Client: Which surface of my target, a bacterial N-acetyltransferase domain-containing protein, does this 68-residue minibinder cover?

Target: MLQMLELRTVGAPLAGPLGEFFERLRAAGDERQFHPHPLDRAEADRRTRYDGRDLYYVLMDEARVIGYGMLRGWDEGYDIPSLGIAVHPDERGKGLSRLIMLFLHAAAKRRGAGTVRLTVNADNATALRLYREIGYTLRDMGGGRLEGIIRL

Starting binder: MKEIEIDFESFKDFEFKDFEDIILRIYRNPGGKYEAVLENKDGEKYEIPFESENEEEVLKYALKRFFY

Here is the predicted structure of the unmutated complex.
């Protein structure tokens, strides 16, 4: 059996798997590092019905959500989207965050964005290393947070 | 200036309107290398004519289509 990974937009049939993914992140305490919205089933339902200008994607391993990515800000009229990602706790250390980020940068560029930003806790050493390797320039925002910027 | 050459003739018949309507699948073939397929919302599929032991290279190759 060949392993297949799938990157796709969050859509209606994914509410169950996405809800399980959000609950697993919350159970692992990941809300401290990743909190764009609540991590519960109700929010998963809302994400699958989202119809605005922002972009939400999942990385699937068959029927299971193992990664989640977003580009936000266009709903509020910003020209520079903010990138967010999370990887299932059991799937970390496999390079999946890098794959999701490459996909999101292509999506942003397709949308005409010349720049992508993100924010990250200063104590998130793993994420900081990844963002620097990819090419983000990081600056202190105060309050224990950094802002990352990359030009596409 | 020269960029990486892409075979646009084989790709021009694959239609997609927007990146958000694309499903990208990456899988490991029997030979142990990675390949990719793009699928649009109409169910049409395009086999990316590239394989590599490096999954990231396959993704980068597939994504170049979205810059045109």

Consultant: A strand edge and the largely hydrophobic helix face beside it. The binder's strand pairs with target Q3, L5 and L7, its helix lies across target L99, L102, F103 and A106, and a loop reaches target R110 and R111. All structures and binding outcomes here are computed, not measured. Each design makes replacements in the parent, the best binder so far.

Client: With F19Y+I23E+E56R+F66L, does the binder become less sticky?

Consultant: Yes, far less sticky in the prediction. No reliable bound arrangement emerges, so only the old contacts offer clues. Binder I23 rests against target E6, and binder E56 pairs with target R98, so both new charges may meet repulsion.

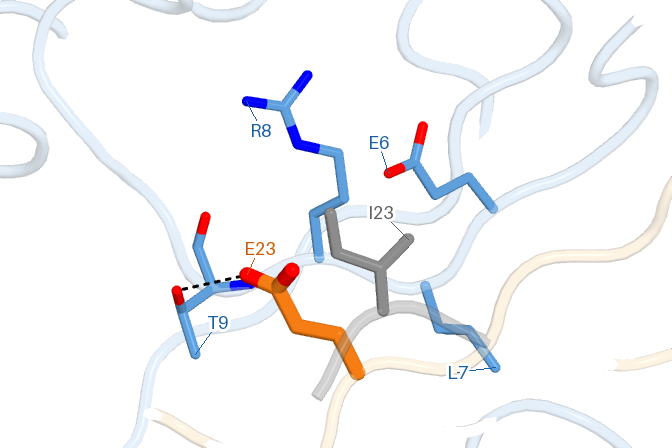
I23E near target E6, L7, R8 and T9, with the old side chain gray, the new orange and target residues blue. Each close-up shows one of several predicted models, with close polar atoms joined by dashes; the description keeps to bonds found in a majority of the models.

Client: Weaker or stronger with E20Q+L24E?

Consultant: Much weaker, as modelled, again with uncertain placement. Binder E20 gives up the charge that pairs with target R111. Binder L24 sits against target F103, where burying a carboxylate is probably costly.

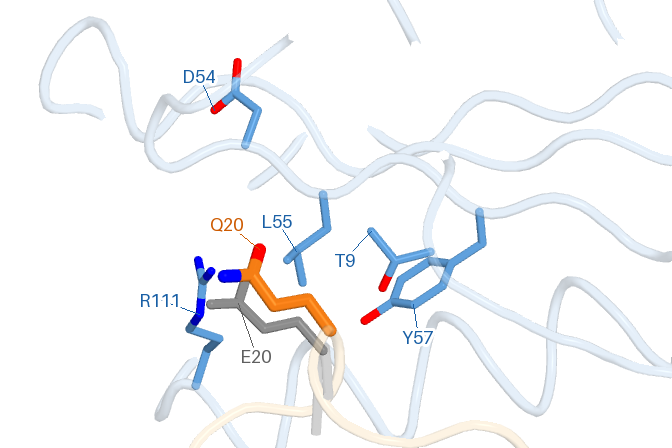
E20Q near target T9, L55 and R111.

Client: How does F14K+K17L+E20Q+E55R look?

Consultant: Promising: predicted binding improves, and this becomes the parent. On the binder's helix, R55 keeps touching target L99, adds L5 and hydrogen-bonds to the K94 backbone. Arginine's reach may help, though its effect isn't isolated. In the binder's loop, Q20 retains the backbone bond to target T9 but loses the R111 salt bridge, while positions 14 and 17 make little or no contact.

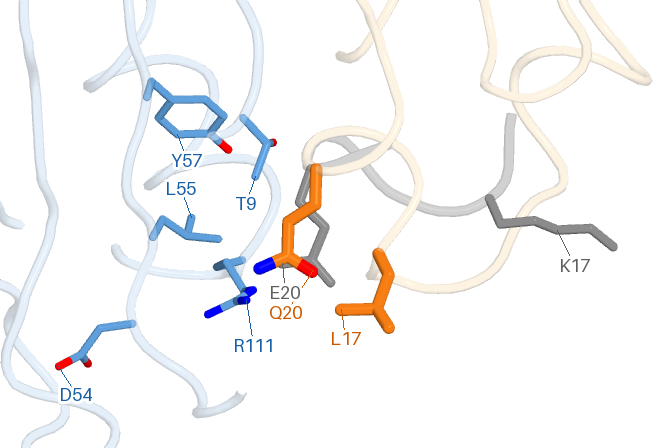
E20Q and K17L near target T9, L55 and R111.

Client: Is binding increased, decreased or unchanged by L24R+L59W?

Consultant: Decreased, by prediction. Binder R24 preserves strand pairing but brings charge against target F103. Binder W59 gains contact with target L7 and a bond to the L99 backbone, yet buried charge or extra bulk may outweigh these.

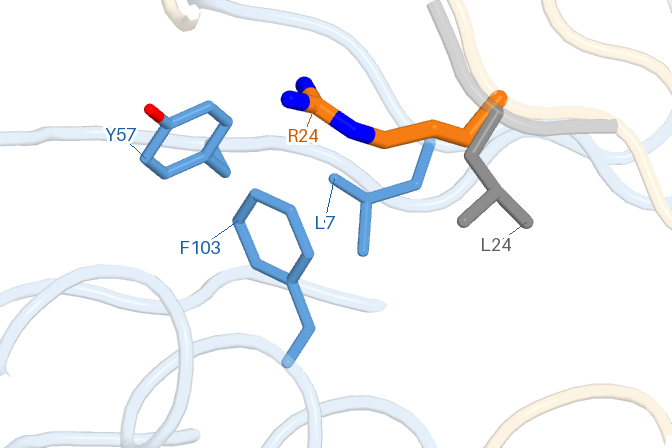
L24R near target L7, Y57 and F103.

Client: If the binder carried Q20E+Y27D+F66L, would binding strengthen?

Consultant: No, it is expected to weaken. Binder E20 regains its salt bridge to target R111, and binder L66 makes a backbone bond to target R110. The cost may lie with binder D27, whose carboxylate is a poor partner for hydrophobic target M4.

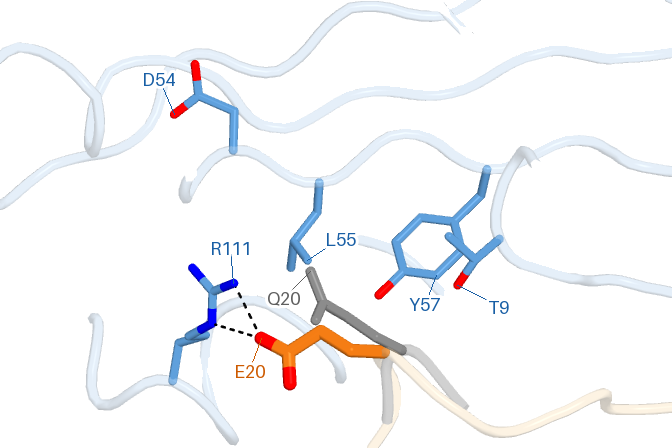
Q20E near target T9, L55 and R111.

Client: Does F19P+Y27V make it less sticky?

Consultant: No, it is predicted to be stickier, and both replacements carry forward. Binder F19 lies against target Y57, F103, A106 and A107; proline instead makes a backbone bond to Y57 and contacts A107, R110 and R111. Binder F67 now reaches target F103 and A107, perhaps using the vacated room. Binder V27 still covers target M4.

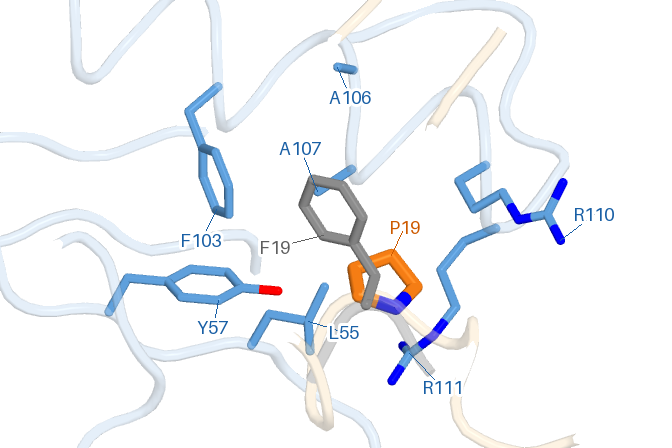
F19P near target Y57, F103, A107, R110 and R111.

Client: Weaker or stronger with L17Y+I23E+E56S?

Consultant: Far weaker, by prediction. Binder S56 loses the salt bridge to target R98, and binder E23 puts negative charge beside target E6, so electrostatics plausibly suffer twice. Binder position 17 only grazes target R110 either way.

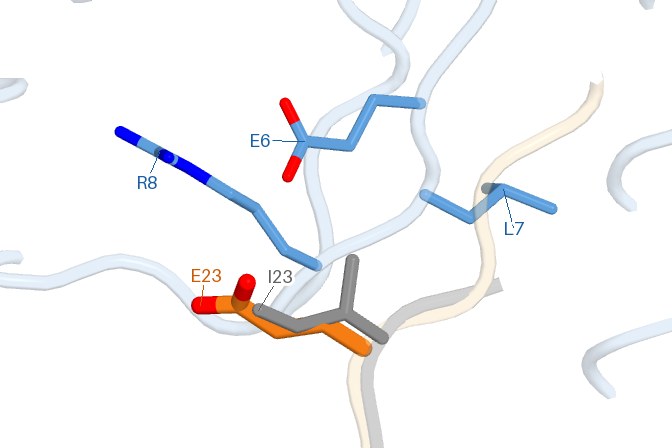
I23E near target E6, L7 and R8.

Client: How does D18Q+L24M+R55F+L63F look?

Consultant: Poor; modelled binding deteriorates sharply. Binder Q18 loses the salt bridge to target R111, and binder F55 cannot donate arginine's hydrogen bond to target K94. Binder M24 and F63 keep their predecessors' partners, but F67 leaves target F103, possibly through crowding.

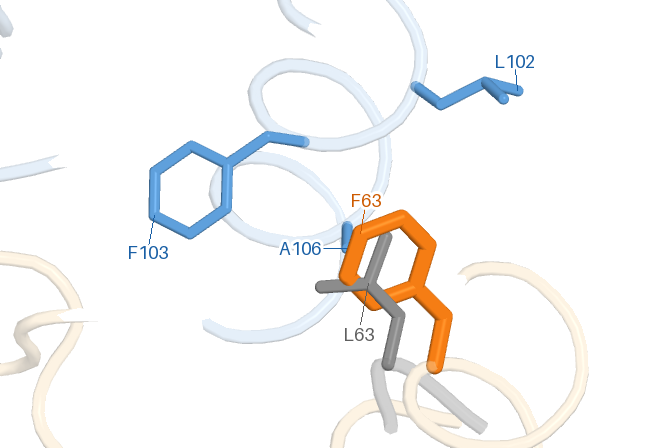
L63F near target L102, F103 and A106.

Client: How would you classify the effect of E15P+L17E+R25Y?

Consultant: Predicted binding is increased, making this the parent. On the binder's strand, Y25 covers target M4 and E6 as arginine does, shedding both the E6 salt bridge and a likely repulsion from target R8. Binder P15 has no lasting contact and E17 only brushes target R110, though they may shape the loop, where binder F16 now settles against that arginine.

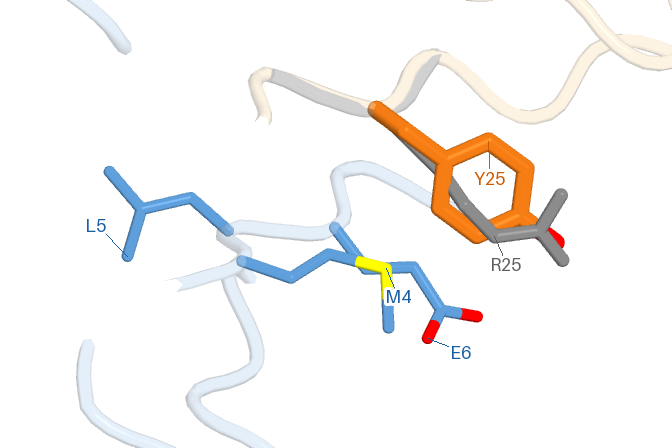
R25Y near target M4, L5 and E6.

Client: Would D18K+L59W+F67G strengthen binding?

Consultant: No, it is predicted to weaken greatly. Glycine removes the binder ring covering target F103, A106, A107 and R110, and binder K18 forfeits the salt bridge to target R111. Binder W59 again reaches target L7, apparently without compensating.

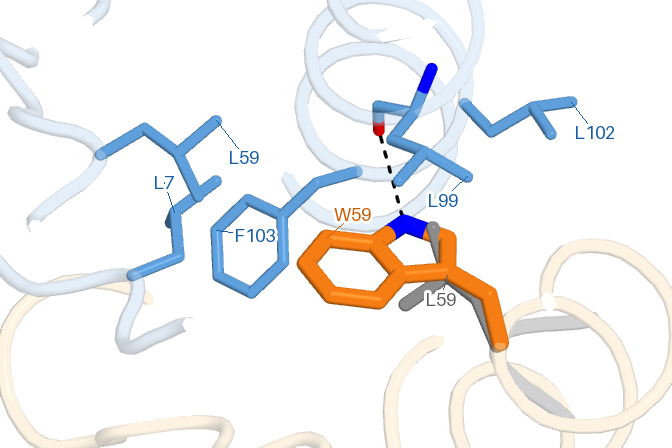
L59W near target L7, L99, L102 and F103.

Client: Is the binder less sticky with F16Q+P19K+I23Q?

Consultant: Yes, much less in the prediction, which finds no dependable placement. In the parent, F16 and P19 both lean on target R110, and I23 lies across target E6 and R8. Making all three polar probably undermines loop and strand together.

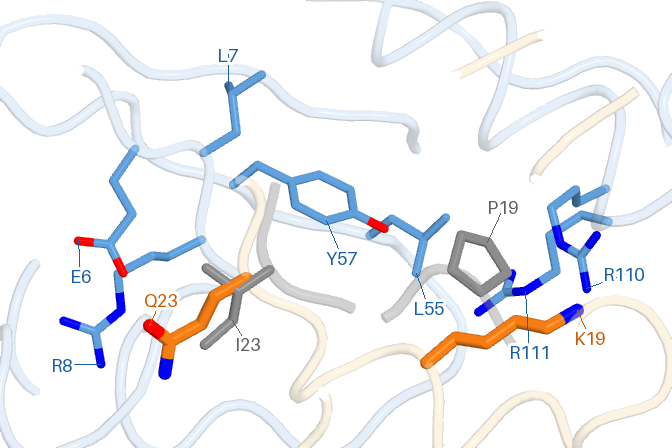
P19K and I23Q near target E6, R8, Y57, R110 and R111.

Client: Weaker or stronger with K14I+P19K?

Consultant: Far weaker, as computed. Binder K19 loses proline's backbone bond to target Y57 and its contacts with A107 and R111, while placing positive charge beside R110. That seems the likelier cause, but binder position 14 also loses its contact with target R110.

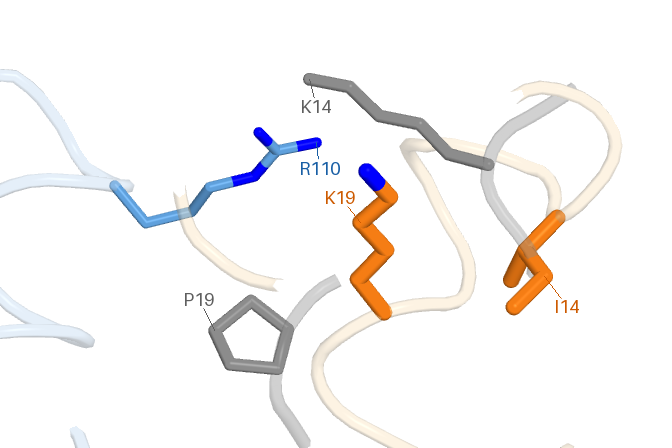
P19K and K14I near target R110, with the old binder laid onto the new pose.

Client: How does I22H+L59I+Y68E look?

Consultant: Poor, with a large predicted drop. Binder I59 keeps target L99 but loses L102, suggesting that side-chain branching matters. Binder E68 gains a salt bridge to target K109 but gives up A106. Binder position 22 stays marginal.

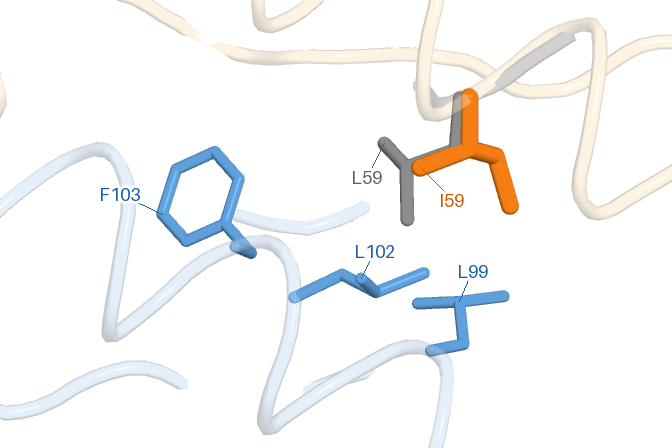
L59I near target L99, L102 and F103.

Client: Increased, decreased or unchanged with Q20N+Y68R?

Consultant: Modelled binding is decreased. Binder N20 keeps the backbone bond to target T9 and adds contact with L55. Binder R68, however, abandons tyrosine's place on target A106 and K109, perhaps repelled by the lysine.

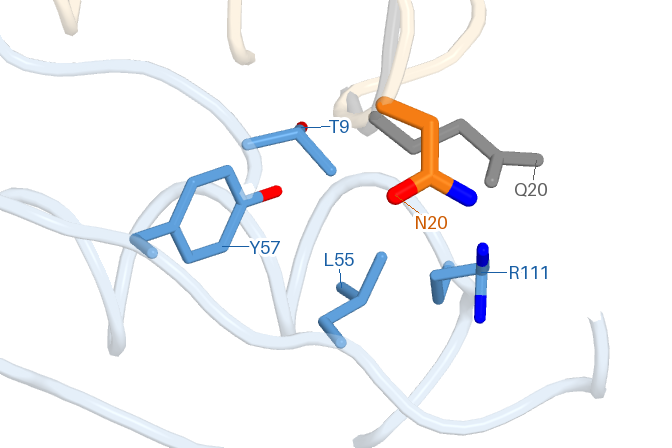
Q20N near target T9, L55, Y57 and R111.

Client: With F16W+D18Q+F67L, would binding get stronger?

Consultant: No, it is expected to weaken. Binder W16 keeps the backbone bond to target R110 without the packing, and binder Q18 loses the salt bridge to target R111. Binder L67 touches target A106 and K109 but no longer F103, A107 or R110, so leucine may be too small.

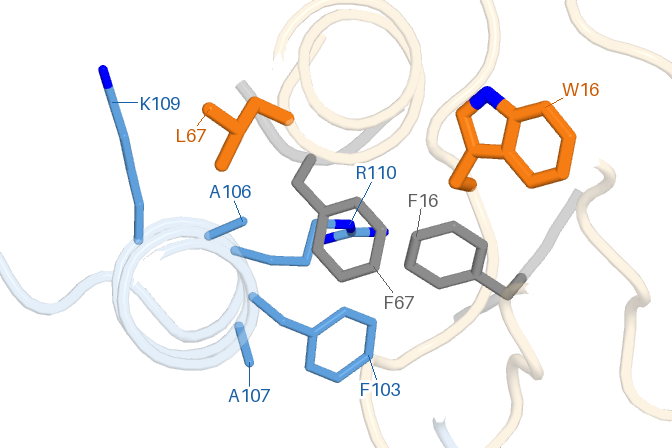
F67L and F16W near target F103, A106, A107, K109 and R110.

Client: Does I22M+R28N+F67Y make it less sticky?

Consultant: Yes, less sticky by prediction. Binder M22 remains peripheral, and N28 preserves the pairing with target Q3. Binder Y67 loses target A107, perhaps because its hydroxyl fits poorly, but these small contact changes don't clearly explain the result.

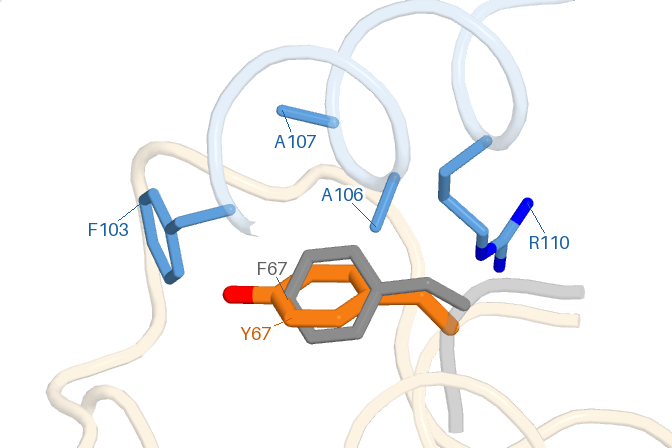
F67Y near target F103, A106, A107 and R110.

Client: Which design comes out best?

Consultant: The one carrying F14K+E15P+K17E+F19P+E20Q+R25Y+Y27V+E55R, predicted to bind far better than the start.

Its sequence: MKEIEIDFESFKDKPFEDPQDIILYIVRNPGGKYEAVLENKDGEKYEIPFESENREEVLKYALKRFFY

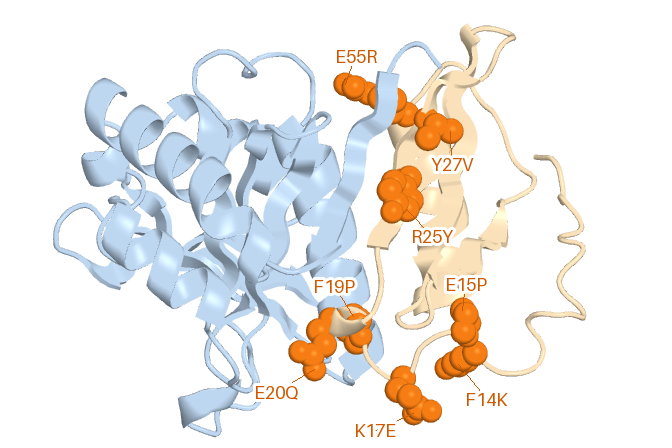
The final complex, target pale blue and binder pale orange, with side chains that differ from the start as orange spheres.

Client: What does this target want from a binder?

Consultant: Replacements come in groups, so individual preferences are inferred. The predictions favor a binder strand paired through the backbones of 24, 26 and 28, with uncharged I23, L24, Y25 and V27. On the binder's helix, they favor L59, L63 and F67 over the hydrophobic face, flanked by terminal Y68, with R55 bonding to the target's K94 backbone and E56 pairing with target R98. In the binder's loop, they favor F16, acidic D18 and compact P19 against target R110 and R111.

They disfavor charge at binder 24, acids at 23 or 27, lysine at 18 or 19, reshaping 59 or 67, and a charged residue at 68. Here, an added salt bridge or hydrogen bond does not by itself ensure better predicted binding.